Side-chain replacements in a minibinder against FliW

The target is the flagellar assembly factor FliW from Paenibacillus.

Target sequence: MAFSFIRKMKFRKNRRCVALVKVETVLFGEIEIRDDQIIRFPGGIPGFEDHEKFTIIEPDPSVPFSYLQSIEDQELHFILADPFVFFKSYEFEVPRGVQEEIEIDSPEVLAIKSIVSVQDKLEEATANLLAPIVINTKKMLAKQVVLHDTVYTTKHKLFELAVSE

Starting binder sequence: MSKILLTIAITLLVKRLIKEMKKYQKENGLPSENDEDGNQKLSPPQFLIVLGKLKLYIQDFSEEDRKEAYKIAFKMYKEQ

Here is the predicted structure of the unmutated complex.
Amino acid sequence: MAFSFIRKMKFRKNRRCVALVKVETVLFGEIEIRDDQIIRFPGGIPGFEDHEKFTIIEPDPSVPFSYLQSIEDQELHFILADPFVFFKSYEFEVPRGVQEEIEIDSPEVLAIKSIVSVQDKLEEATANLLAPIVINTKKMLAKQVVLHDTVYTTKHKLFELAVSE
Amino acid sequence: MSKILLTIAITLLVKRLIKEMKKYQKENGLPSENDEDGNQKLSPPQFLIVLGKLKLYIQDFSEEDRKEAYKIAFKMYKEQ
């Protein structure tokens, strides 16, 4: 399971004629993406069911943080973390219904991201390991999946903090 | 490496990463918050990029040294 998640989103240049799409964002202004970088969430994300089209913005592909940006709403974005970089023991099975819904045909196409929550203090930022984003990087289909019978919660701390200092 | 040298090295590294992110903000016309004096500051999402880069540099440090590195970085975030 310990694949480099960032590298699962690779695309070859100039292999096909791919249209460019302009996307408005509050974090990055206007950006251009390739049409094949659009990820569809059938039925949206819980709480945002009217939004089905997103893209992942990676300001630096080597960094374990990225942004899931709505193509349809410049104000709608989620901060994503690579959960396997932060939580070495993280593991789960993708439910068969989800595998069918997003058309997973092999483990090689899977990409996993965790939504990051920041409340008052950035040093207390947490990752939602209970409900990962599961992405089919070949079909560009994704779903936020709520895991059952797990020890994971929605608030796993991302940063090691010195307690006695 | 001595603890004093480690602290100096991490402080300089975080300052450089912050400057690079702020330069990226300006060069690309990105939205930014400013402090009370009008100085540019990094938002939580933007500072996460700095923290992500820091993690790459310190991933092989001892647990104690990683905690110290984050302490330094978050102090600088709060003081911006």

All structures and effects described here are computed predictions, and none is an experimental measurement.

Round 1. The binder receives two replacements in helix 3, R to H at position 66 and K to N at position 67. In the starting design, R66 forms a salt bridge with target E160, and K67 lies along target E160, L161 and A162. The variant comes out far behind in the prediction. H66 finds no consistent partner, N67 reaches only E160, and binder Y70 loses its contact with E160. Shorter, largely uncharged side chains probably cover this acidic stretch less well, although neither replacement can be blamed individually. The starting sequence remains the working design.

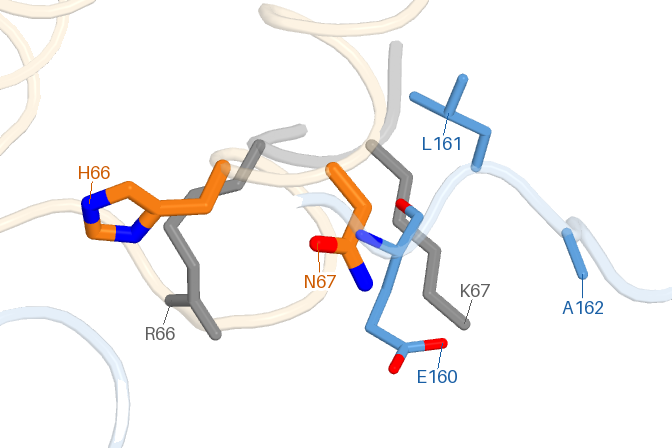
R to H at position 66 and K to N at position 67 beside target E160, L161 and A162, with old side chains gray, new ones orange and target residues blue. Only one of the repeated predictions is pictured each time, with dashes for its possible hydrogen bonds; the text follows the consensus of the predictions, so the two can differ.

Round 2. The replacement is G to P at position 52, within binder helix 2, where the glycine only grazes target V63, P64 and F65. Computed binding goes down sharply, and the glycine stays. The variant has no reliable placement on the target, so its contacts cannot be read. Proline lacks the amide hydrogen needed for helical hydrogen bonding and adds a ring where there was no side chain, so it may distort the helix or crowd the target.

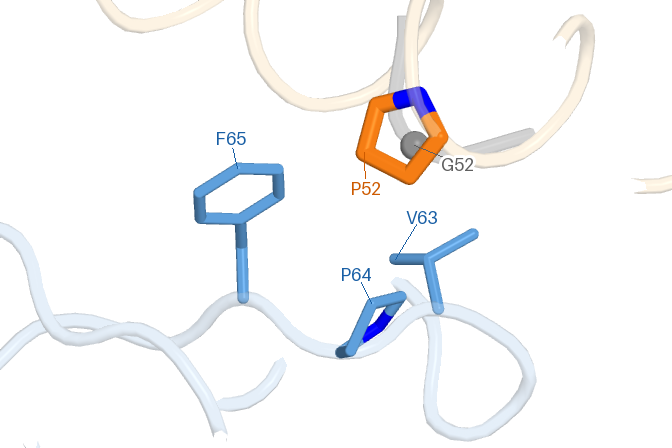
G to P at position 52, with target V63, P64 and F65.

Round 3. This round combines L to H at position 48 with Y to L at position 70. Binder L48, in helix 2, sits among the nonpolar target residues F65, I79, L122 and F159, while binder Y70, in helix 3, rests against target F159 and E160. In the prediction the pair falls far behind the working design, and it is dropped. No dependable bound arrangement emerges. A polar ring may fit the leucine's site poorly, and losing the tyrosine ring may weaken packing at F159, but the two effects cannot be separated.

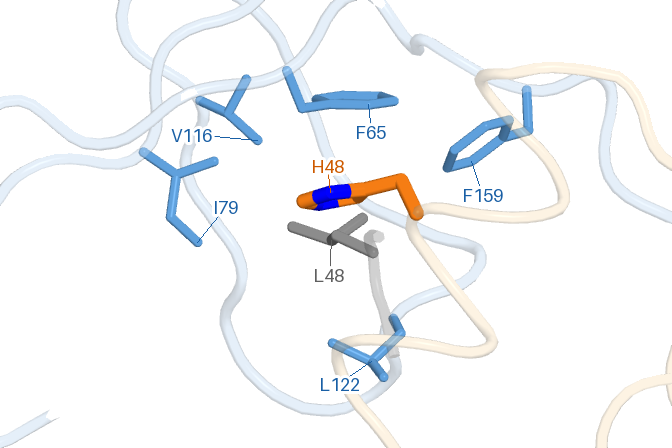
L to H at position 48, with target F65, I79, V116, L122 and F159.

Round 4. A single replacement, L to A at position 48, shortens the binder side chain that touches target F65, I79, L122 and F159. Computed binding goes down by a large margin, so the leucine is retained. Again the position of the binder on the target is uncertain. Alanine suits a helix well, which suggests that the problem is reach: a methyl group cannot extend to the target surface that leucine covers.

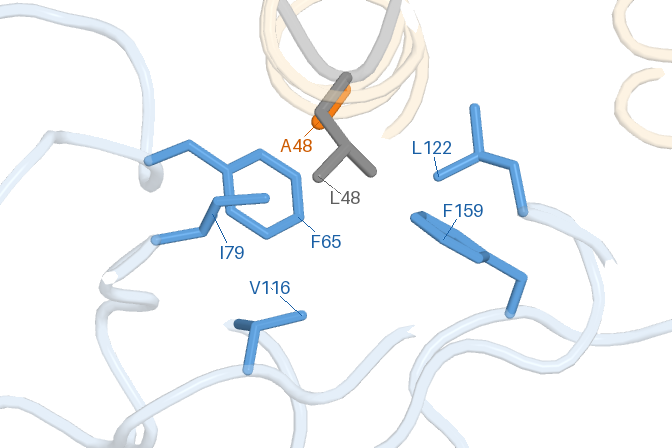
L to A at position 48, with target F65, I79, V116, L122 and F159.

Round 5. The replacement is K to H at position 55, in binder helix 2, where the lysine lies against target V85 and F86. This variant comes out behind in the prediction and is set aside. H55 touches the same two residues. Elsewhere, binder K53 gains target F3, binder L56 gains target P64, and binder Y70 loses target E160. These shifts offer no clear explanation, although a rigid, polar ring may suit the nonpolar patch less well than the flexible hydrocarbon stem of lysine.

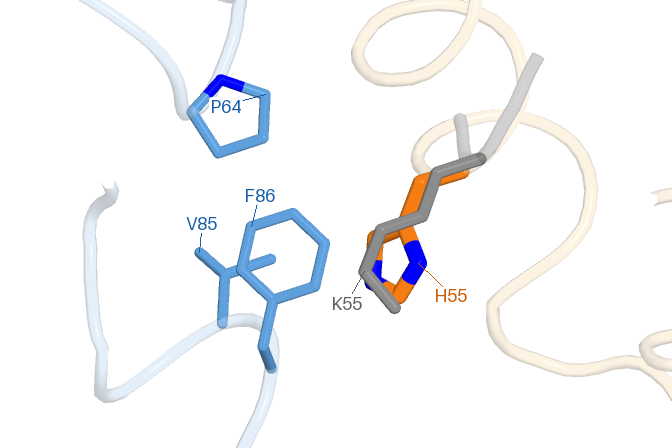
K to H at position 55, with target P64, V85 and F86.

Round 6. Near the end of binder helix 3, the replacement is K to H at position 78. The lysine forms a salt bridge with target E123. Computed binding goes up, and H78 enters the working design. The histidine hydrogen-bonds to the same glutamate, while binder L56 shifts from target S62 to P64 and binder K67 loses target A162. A compact side chain may hold E123 with less loss of mobility than a long lysine, so a full positive charge appears unnecessary here.

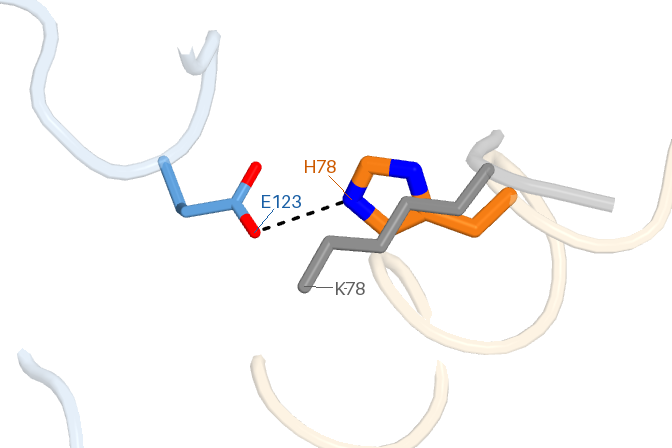
K to H at position 78, with target E123.

Round 7. Two valines are introduced, L to V at position 30 and K to V at position 55. Binder L30 lies in a loop and touches target F28, and binder K55 contacts target V85 and F86. The variant comes out ahead in the prediction, and both replacements are carried forward. V30 keeps F28, and V55 touches F86 alone. Binder K67 regains target A162 and adds a backbone hydrogen bond to it, and binder L56 returns to target S62. Binder R66 loses its salt bridge to target E160, which therefore seems dispensable, while the acidic binder E63 is no longer close to E160. A small nonpolar residue plausibly suits F86 better than a charged one, but neither valine is tested alone.

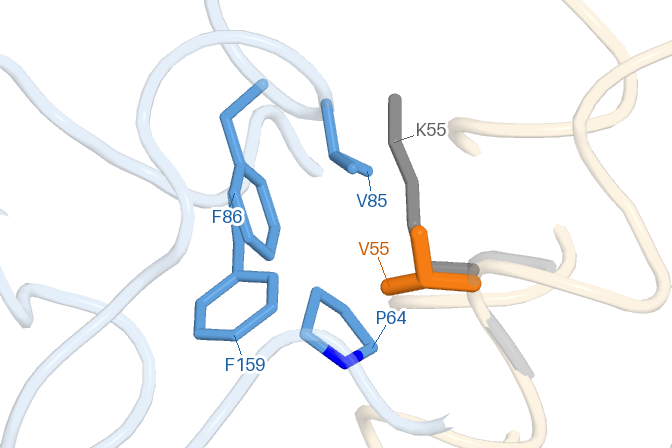
K to V at position 55, with target P64, V85, F86 and F159.

Round 8. The replacements, both in binder helix 3, are K to R at position 67 and F to V at position 74. K67 runs along target E160, L161 and A162, with its backbone bonded to A162, and F74 contacts target L122, E123, F159 and L161. Computed binding goes down steeply, and neither replacement is kept. R67 touches the same three residues without the backbone bond, whereas V74 retains only E123. The loss of three nonpolar partners at position 74 is the likelier cause, though the arginine may contribute.

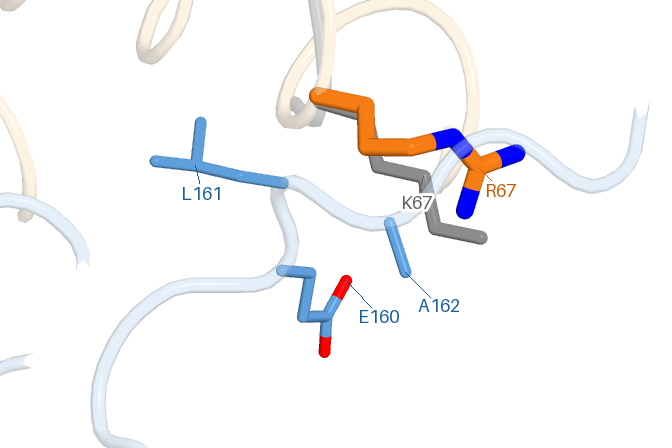
K to R at position 67, with target E160, L161 and A162.

Round 9. This round pairs P to T at position 31 with K to A at position 71. The binder's loop proline rests on target F28 and G29, and its helix 3 lysine touches target A162. The prediction puts the variant behind the working design, which stays unchanged. Neither new residue holds a lasting contact. Binder K67 loses its backbone bond to target A162, and binder Y70 trades target L161 for E160. Binder R66 recovers its salt bridge with E160, but binder E63 again approaches that like charge. Reduced packing at both sites, perhaps with a looser loop, could account for the decline.

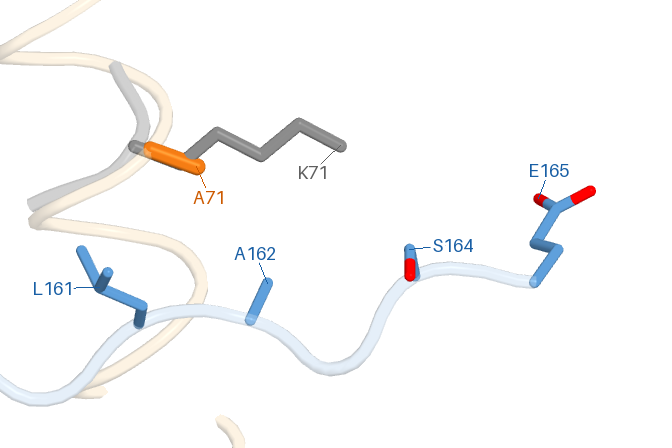
K to A at position 71, with target L161, A162, S164 and E165.

Round 10. Two neighbors in binder helix 2 change, F to Y at position 47 and L to E at position 48. F47 leans on target L122, and L48 contacts target F65, I79, L122 and F159. The variant comes out about level in the prediction, and the working design is retained. Y47 only brushes L122, while E48 touches L122 and hydrogen-bonds to target Y67. Binder P45 and I49 lose their hydrogen bond and packing with Y67, respectively, and binder V30 leaves target F28. The glutamate's new bond may offset the lost packing. Position 48 can thus accept a charged side chain, at least alongside Y47.

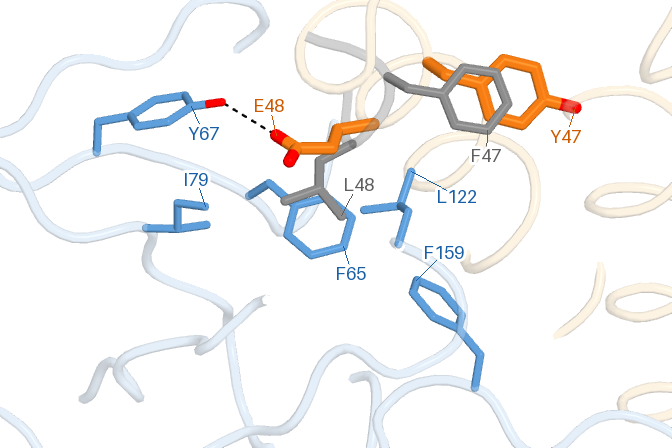
F to Y at position 47 and L to E at position 48, with target F65, Y67, I79, L122 and F159.

Round 11. The binder receives K to E at position 67 and H to D at position 78. K67 contacts target E160, L161 and A162, and H78 packs against and hydrogen-bonds to target E123. There is a large drop in computed binding, and the pair is discarded. E67 keeps only its packing on A162, binder K71 loses that residue, and D78 sits close to the like charge of E123. Each replacement puts an acid where the binder faces a target glutamate, so repulsion is a reasonable explanation, with the share of each unknown.

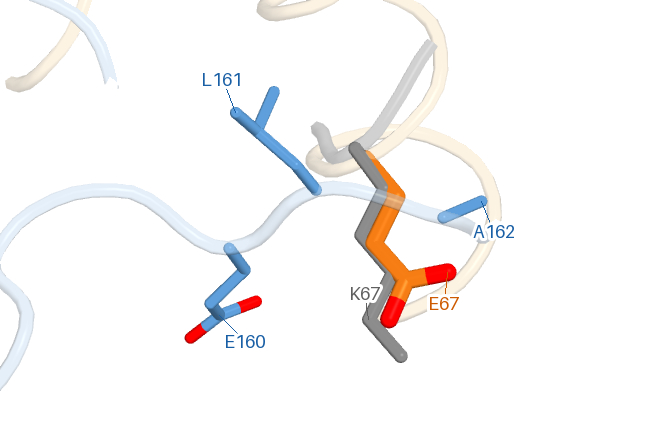
K to E at position 67, with target E160, L161 and A162.

Round 12. The replacements are L to I at position 48 and K to W at position 67. Binder L48 touches target F65, I79, L122 and F159, and binder K67 spans target E160 to A162. Together they come out behind in the prediction and are not adopted. I48 no longer reaches L122, and W67 shifts to F159, E160 and L161, giving up the backbone bond to A162. Binder Y70 and F74 both lose target L161, and binder K71 loses A162. The bulky tryptophan may displace its neighbors, and the different branching of isoleucine may also matter.

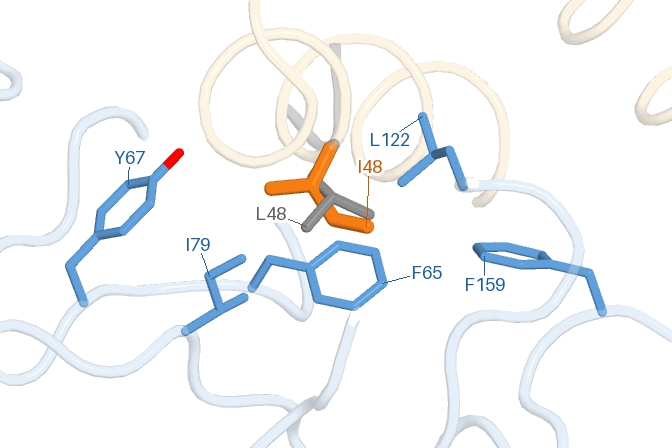
L to I at position 48, with target F65, Y67, I79, L122 and F159.

Round 13. This round makes N to L at position 34 and Q to L at position 46. Binder N34, in a loop, has no regular target partner, and binder Q46, early in helix 2, only skims target L27. Computed binding goes up, and both leucines join the working design. L34 still makes no consistent contact, but L46 settles against target P59, as does binder Y24. Binder P45 gains target F28, and binder L48 exchanges target F159 for Y67, while binder I49 and L56 lose target Y67 and S62, respectively. Added nonpolar packing around P59 is the most direct explanation, although an indirect effect of L34 cannot be excluded.

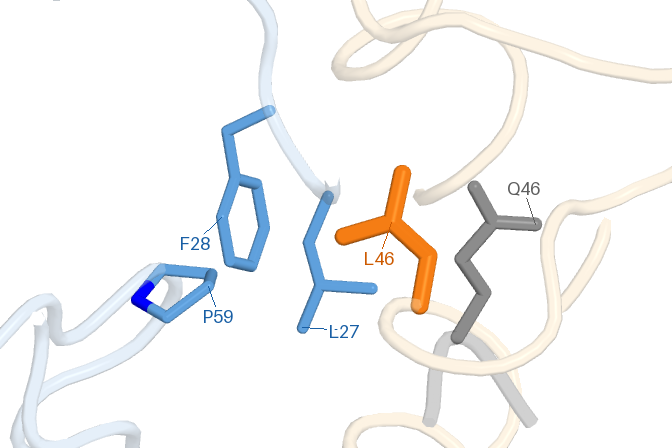
Q to L at position 46, with target L27, F28 and P59.

Round 14. The replacement is F to W at position 74, where the binder's phenylalanine meets target L122, E123, F159 and L161. The variant comes out behind in the prediction, so F74 stays. W74 keeps the first three partners but loses L161. Binder F47 and L51 also lose target L122, and binder L48 loses target Y67. The larger ring probably fits less neatly and disturbs the adjoining packing of helix 2.

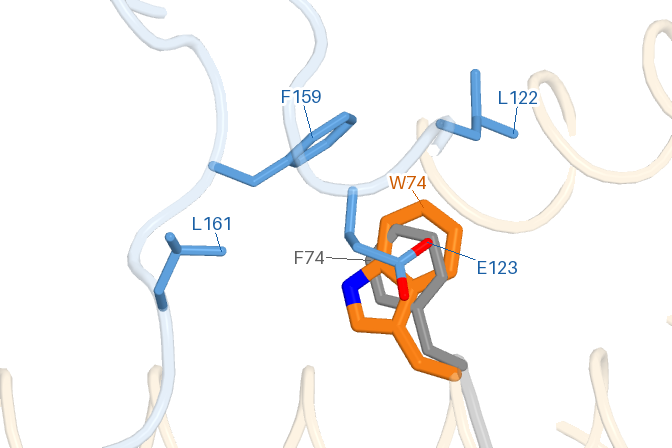
F to W at position 74, with target L122, E123, F159 and L161.

Round 15. The replacements are P to G at position 45 and F to M at position 74. Binder P45 packs against target L27, F28 and Y67 and hydrogen-bonds to Y67 through its backbone. Binder F74 contacts target L122, E123, F159 and L161. Computed binding goes down greatly, and the working design stands. G45 preserves the hydrogen bond but none of the packing, M74 misses L161, and binder H78 no longer packs on target E123. Exchanging two rigid rings for flexible residues plausibly costs both contact and order, in proportions that remain unknown.

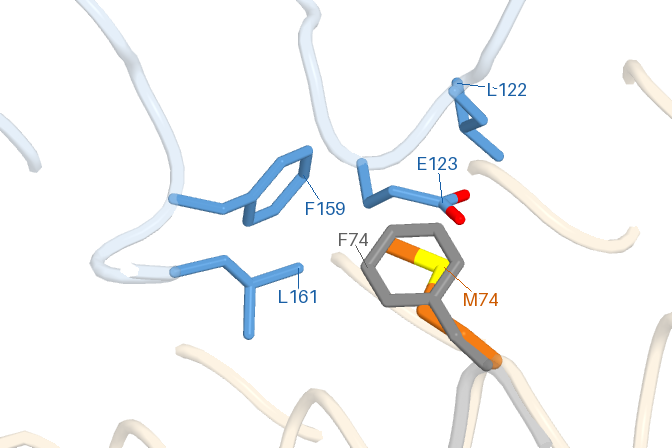
F to M at position 74, with target L122, E123, F159 and L161.

Round 16. The replacement is L to D at position 56, in binder helix 2, where the leucine rests on target P64. The prediction leaves this variant far behind, and it is not kept. D56 makes no persistent contact, and binder I49 loses target F65. A short, charged side chain is probably a poor partner for the nonpolar proline ring, and aspartate also tends to destabilize a helix.

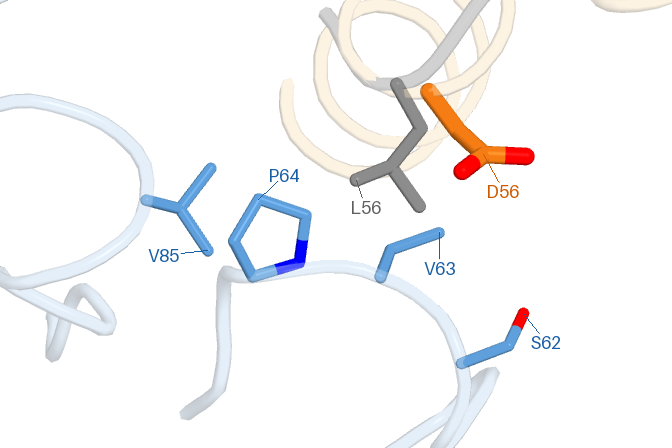
L to D at position 56, with target S62, V63, P64 and V85.

The best design overall is the working design from round 13, which carries V30, L34, L46, V55 and H78. It comes out far ahead of the starting binder in the prediction, and its interface is modelled with confidence.

Final binder sequence: MSKILLTIAITLLVKRLIKEMKKYQKENGVPSELDEDGNQKLSPPLFLIVLGKLVLYIQDFSEEDRKEAYKIAFKMYHEQ

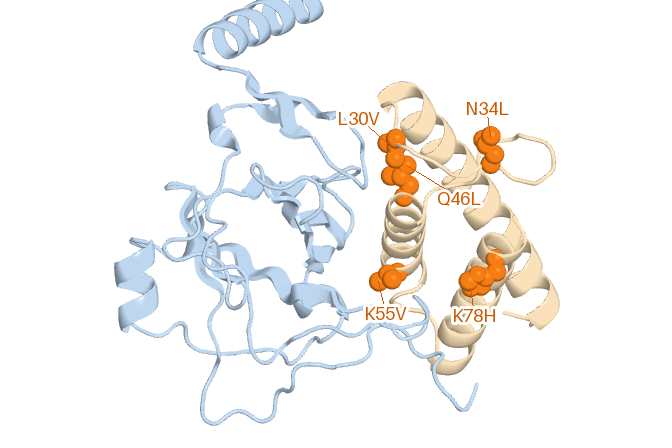
The whole final complex, with the target pale blue, the binder pale orange and side chains that differ from the start as orange spheres.

For FliW, the predictions favor a largely nonpolar face on binder helix 2: proline at position 45 against target L27, F28 and Y67, leucine at 46 against target P59, glycine at 52, and leucine at 56 against target P64. Position 48 appears to need enough reach to engage the target around F65, Y67 and I79. Leucine serves, and glutamate is tolerated alongside Y47. Valines at 30 and 55, favored as a pair, meet target F28 and F86. On helix 3, the predictions favor phenylalanine at 74 against target L122, F159 and L161, with lysine at 67 near target E160 and histidine at 78 bonded to target E123. They disfavor proline at 52, alanine at 48, histidine at 55, aspartate at 56 and tryptophan at 74. On the evidence of paired replacements, they also disfavor smaller side chains at 74 and acids facing target E123 and E160.